Side-chain swaps in a minibinder against a tail terminator

The target is a tail terminator from Pseudomonadota.

Target sequence: MPIDMQSEIIAEVIARLAVVESFGGLVSEDSVLRVIDAEDTEGLPDDFIVIQPGGVEELERAAGGGSVRERVTFNITAITRRRGFAPQLRAARLGIKAALPGPKGGLATQGVQVVAFLPETPMPPTEGRRWACHVMPLQVTYVQPLK

Starting minibinder sequence: GFKNKNVRLIIRYDDGRPTIISGETIIDTMRENGVSDEEIEDTLSFMKKDYPDPESDDPNDVTFPVPKSIVPPEIILDIFLFFALDDYRRSAKQ

This is the structural model for those sequences.
Amino acid sequence: MPIDMQSEIIAEVIARLAVVESFGGLVSEDSVLRVIDAEDTEGLPDDFIVIQPGGVEELERAAGGGSVRERVTFNITAITRRRGFAPQLRAARLGIKAALPGPKGGLATQGVQVVAFLPETPMPPTEGRRWACHVMPLQVTYVQPLK
Amino acid sequence: GFKNKNVRLIIRYDDGRPTIISGETIIDTMRENGVSDEEIEDTLSFMKKDYPDPESDDPNDVTFPVPKSIVPPEIILDIFLFFALDDYRRSAKQ
């Protein structure tokens, strides 16, 4: 069974995001909606991160058939219910970028070639809402062994 | 069936054309994430009241304004439903 590069990459991304001040206390690989305990959102921390898989693109195949070069997007969402959401989310985005530095995002996973953030999307709360979030798509290019 | 199955989420990207997410998709997404049919119906009713689209005359149109974004609409839907469900549950406790 060849190594599952996407699982190795996401595990390392989660570990790095766990150090983000306040938001790193919960880093979940799940849908935002699924993070809600069915009956108790009050059990959630005030600040947290959810990572959801996005698209996967095959870029090229090795001539011998032993690997493919792929690109995956992980949508990193920082979520807060603090009343000062704007400075919280600005701190979150800076912390997330600092946790995944340089052209390979600081990832030690062998075969990672490029890590880049795509354009971000802020989603402030509307009137009467308590949650705000900031979406940061992370694009990772890597080599997937097939052997 | 659902009384509010005609609810539509209107995502207004800044490129001029809205993306429309149907009531069927909204219901299916909530059900797939473990929300009961009773709570889905109540949340649909709640979002019509609390998230109306000010640019639409249709009371079934709800909106979640999003600046220019490359984020796929399914991610935006997931976030919107989290906000709407949390708001509904908070209001139901009061």

All structures and binding outcomes described here are computational predictions, not measurements.

The first step makes the swap F2->L in a binder loop, and predicted affinity is essentially unchanged. Neither side chain keeps up a contact with the target, which probably explains the indifference. The starting design remains the incumbent, the best design so far, on which each step builds and against which it is judged.

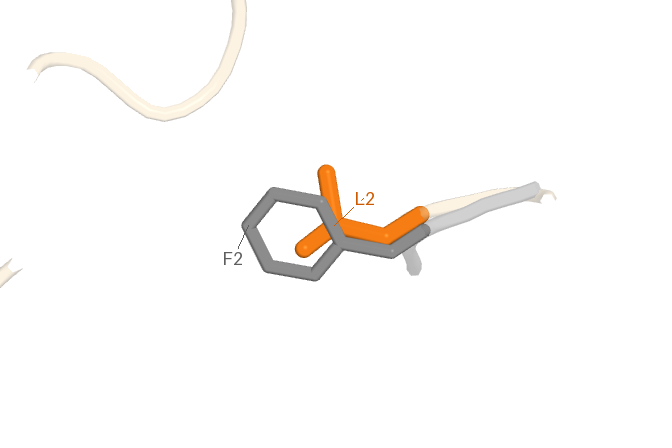
The binder's F2->L swap, old side chain gray and new orange, with no target residue (otherwise blue) near enough to be drawn. Here and below, any dashes link polar atoms that lie close in one sampled model; the text follows the consensus of the predictions, so the two can differ.

Pairing N33->D in helix 1 with I79->E in helix 3 decreases predicted affinity sharply. In the incumbent, N33 hydrogen-bonds to the target's S31 and R34, while binder I79 lies against the target's M123 and C133. The variant cannot be placed reliably and is dropped. Burying a carboxylate against those nonpolar side chains is a likely cost, though the two swaps cannot be separated.

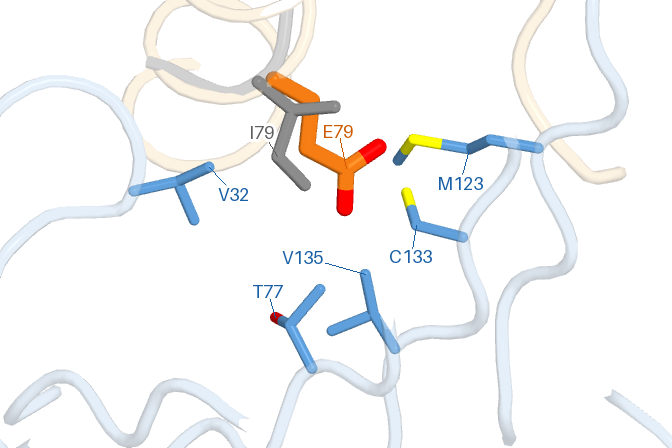
I79->E overlaid on the incumbent's pose, among target V32, T77, M123, C133 and V135.

The next step combines I76->Q, D78->E and L81->G in helix 3 and greatly impairs predicted binding. Beforehand, I76 touches target M123, L81 touches target L33, and D78 hydrogen-bonds to the target's Q52 and the backbone of its V32 and L33. No dependable complex emerges afterwards, and the incumbent stands. Lost nonpolar surface, an overlong acid and a helix loosened by glycine could each contribute.

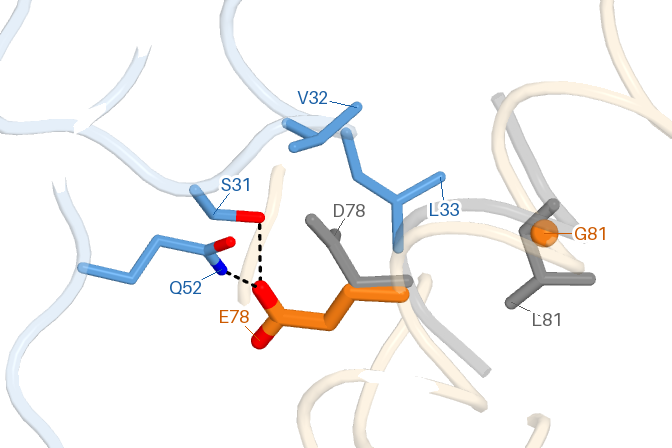
D78->E and L81->G beside target S31, V32, L33 and Q52.

With K68->E in a loop and D86->P in helix 3, predicted affinity decreases steeply. K68 only grazes target T121, whereas D86 hydrogen-bonds to target T41 and W131 and forms a salt bridge with target R130. Proline removes this chemistry and tends to break helices, making it the likelier culprit, but the discarded variant yields no reliable complex to inspect.

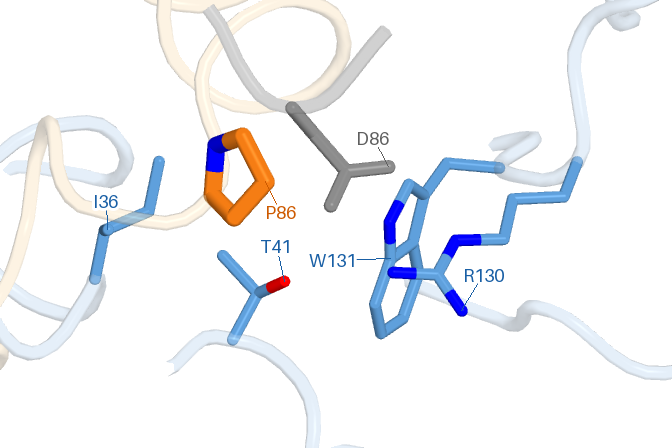
D86->P overlaid on the incumbent's pose, with target I36, T41, R130 and W131.

The swap F80->I in helix 3 increases predicted affinity. The phenylalanine has no lasting target contact, and the isoleucine merely brushes target M123. Elsewhere, binder L85 gains contact with target L33, while binder D50 loses a backbone hydrogen bond to target R129 and binder P67 leaves target T121. The smaller side chain may let the helix settle differently, though the contacts offer no clear explanation. This variant becomes the incumbent.

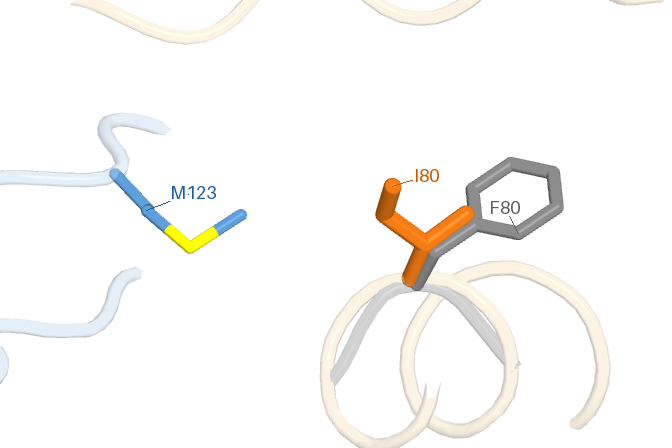
F80->I next to target M123.

In strand 3, F64->L impairs predicted binding and is not kept. The ring lightly touches target M123 and R129, whereas leucine skims target T126 and R129. Binder I70 also loses target P137, and binder K93 loses its salt bridge to target D40, suggesting that the ring helps position other parts of the binder.

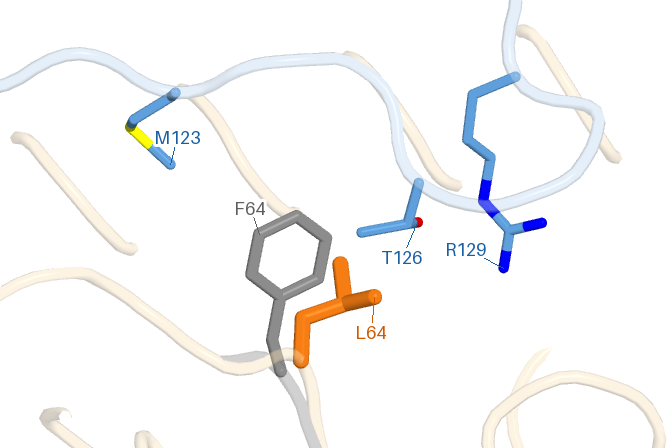
F64->L near target M123, T126 and R129.

Predicted affinity decreases when F64->M is joined by V71->L in a loop and F82->M in helix 3. M64 gives up the light touch on target M123, and L71 adds target T121 to its contact with V135. M82 retains the target's V32, I36 and W131 but exchanges target I79 for L33. Binder I70, I76 and D78 also lose packing. Removing the aromatic rings may loosen the fit, although no swap is isolated. The incumbent stays.

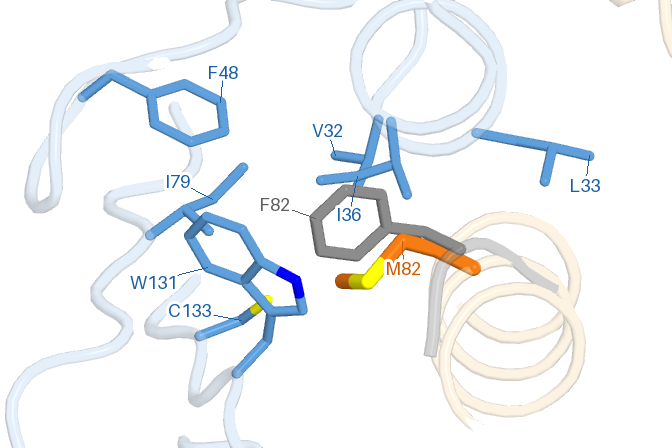
F82->M among target V32, L33, I36, F48, I79, W131 and C133.

The swap V66->Q in strand 3 brings a large decrease in predicted affinity and is rejected. Valine only just reaches target T121 and M123, and glutamine only M123; binder I70 and L85 lose target P137 and L33, respectively. These modest changes hardly explain the size of the effect. Valine may instead support the binder's own fold, a role poorly suited to a polar side chain.

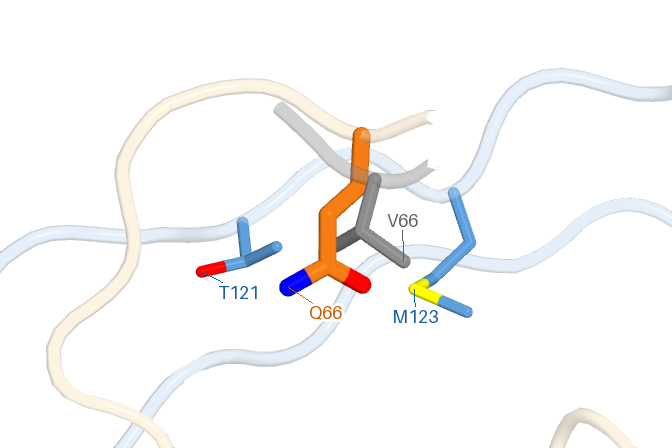
V66->Q beside target T121 and M123.

Together, E38->K in helix 2 and F83->M and K93->R in helix 3 improve predicted binding. Position 38 has no persistent target contact in either form. M83 keeps the target's W131 and C133, gives up M123 and R129, and picks up A132. R93 forms a salt bridge with target E42 in place of D40, despite nearing the like-charged target R130. A flexible methionine and a longer basic side chain may fit better here, but the credit belongs to the set, and all three enter the incumbent.

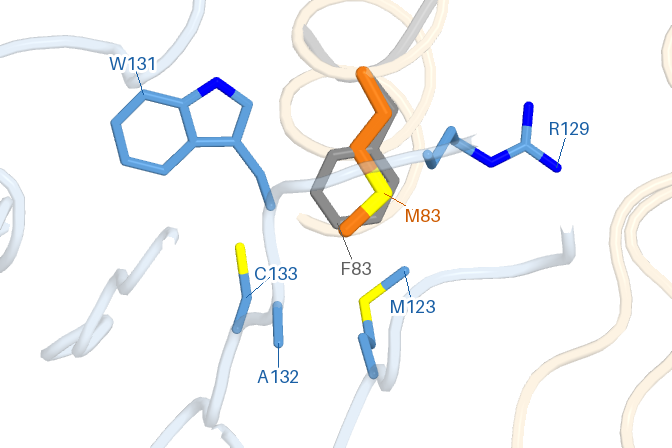
F83->M with target M123, R129, W131, A132 and C133.

Making R90->D in helix 3 leaves predicted affinity about level. Arginine hydrogen-bonds to the backbone of target G128 but lies against the positive target R130, which aspartate scarcely reaches. Relief from repulsion may offset the lost contacts. The incumbent retains R90.

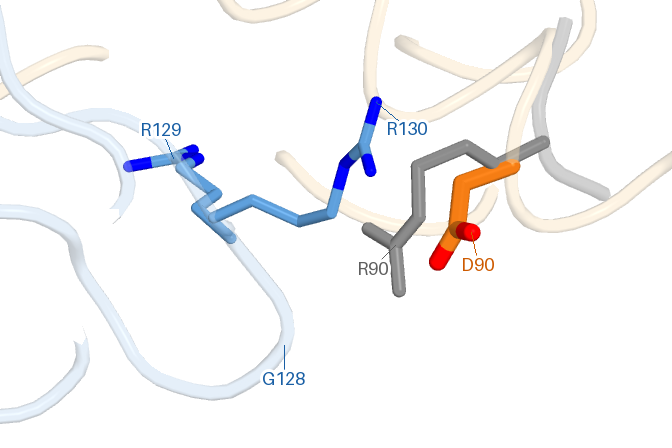
R90->D near target G128, R129 and R130.

When D86->A accompanies R90->D in helix 3, predicted affinity increases. Alanine gives up the hydrogen bonds and salt bridge of D86 but still rests on target W131, and D90 now hydrogen-bonds to that tryptophan. Binder F46, Y51 and F82 gain contacts with target R129, T126 and C133, respectively, while binder D87 loses its salt bridge to R129. Since R90->D alone is neutral, the gain appears to need D86->A, perhaps because alanine favors the helix and frees W131 for D90. Both swaps are carried forward.

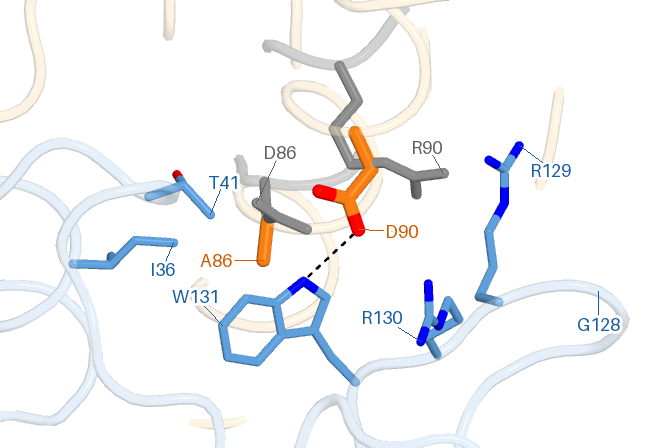
D86->A and R90->D with target I36, T41, G128, R129, R130 and W131.

Combining G34->K in a loop with D90->L impairs predicted binding, so neither is adopted. Position 34 grazes target D37 before and after. Leucine leans on target R130 but cannot hydrogen-bond to target W131, and the recently gained contacts of binder F46 and Y51 vanish as others form. The missing hydrogen bond is a plausible cause, though the lysine may contribute.

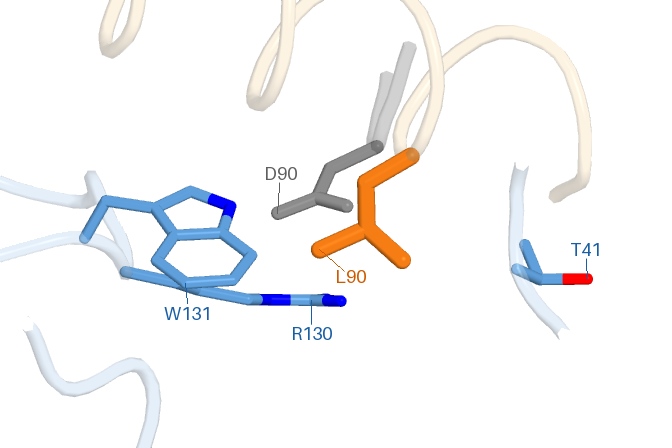
D90->L beside target T41, R130 and W131.

The helix 1 swap E32->Y has no appreciable effect on predicted affinity. A faint contact with target R34 becomes a backbone hydrogen bond, and binder I75 gains target N75. These additions apparently count for little, and the incumbent is unchanged.

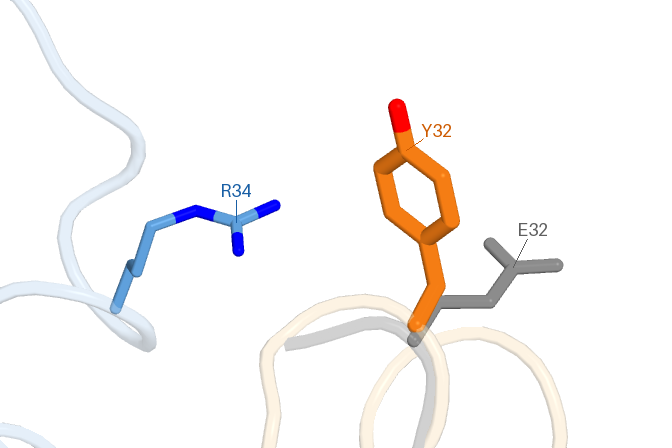
E32->Y next to target R34.

A step with I80->P, A86->S and R89->K, all in helix 3, severely impairs predicted binding. In the incumbent, I80 brushes target M123, A86 rests on target W131, and R89 hydrogen-bonds to the backbone of target I36. The variant has no trustworthy placement and is set aside. Proline probably disrupts the main binding helix, although the other swaps may add to the damage.

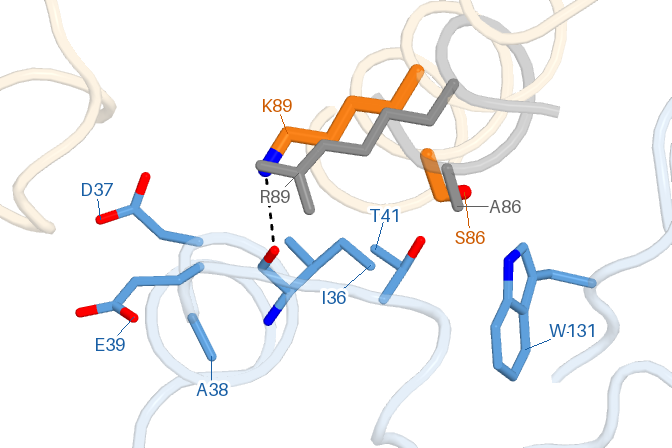
R89->K and A86->S with target I36, D37, A38, E39, T41 and W131.

The loop swap S69->E decreases predicted affinity and is not retained. Serine sits against target T121 and hydrogen-bonds to it, whereas glutamate holds no stable contact. Binder P67 and I70 also lose target T121 and L118, respectively, suggesting that the small hydroxyl side chain anchors this loop.

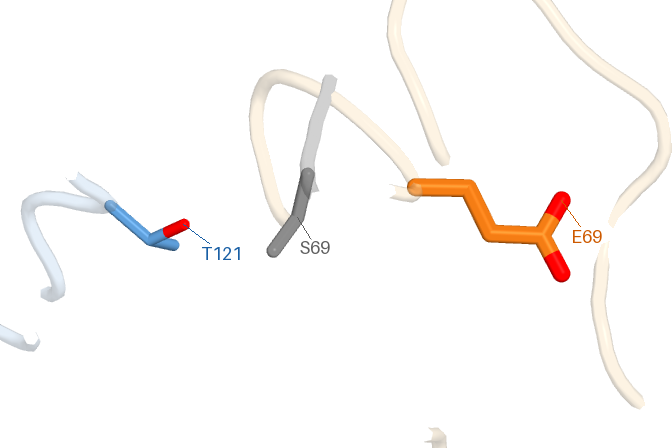
S69->E beside target T121.

The best design overall carries E38->K, F80->I, F83->M, D86->A, R90->D and K93->R. Its predicted binding is far better than that of the starting design, and its interface is modelled with confidence.

Final minibinder sequence: GFKNKNVRLIIRYDDGRPTIISGETIIDTMRENGVSDKEIEDTLSFMKKDYPDPESDDPNDVTFPVPKSIVPPEIILDIILFMALADYRDSARQ

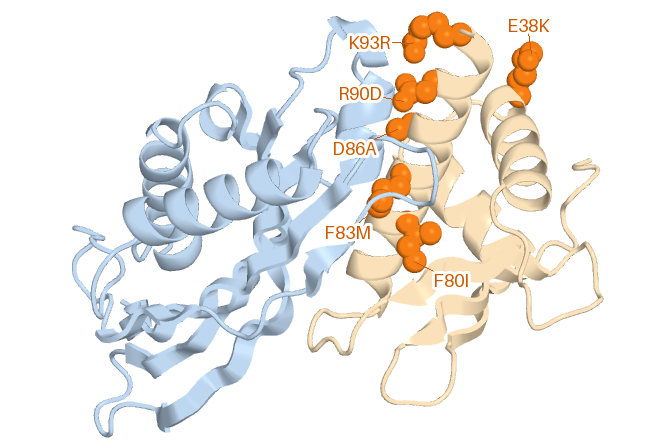
The final complex, target pale blue and binder pale orange, with side chains that differ from the start as orange spheres.

The predictions favor a binder whose helix 3 presents a largely nonpolar face. Binder I76, I79 and M83 cover the target's M123 and C133, binder L81 and L85 meet target L33 and I36, and the aromatic F82 sits among the target's V32, I36, F48, I79, W131 and C133. Polar binder residues flank this face: a short acid at 78 for the backbone of target V32 and L33, alanine at 86 paired with aspartate at 90 for target W131, and arginines at 89 and 93 for the target's I36 backbone and its acidic D40 and E42. Several of these preferences rest on contacts or grouped swaps alone.

In the preceding binder loop, the predictions favor serine at 69 against target T121, with nonpolar P67, I70 and V71 alongside. Single swaps also favor phenylalanine at binder position 64, valine at 66 and isoleucine at 80, despite their modest target contacts. The changes to avoid, as modelled, are proline or glycine within helix 3, polar or charged side chains at nonpolar positions such as 66, 76 and 79, and a long acid at 69.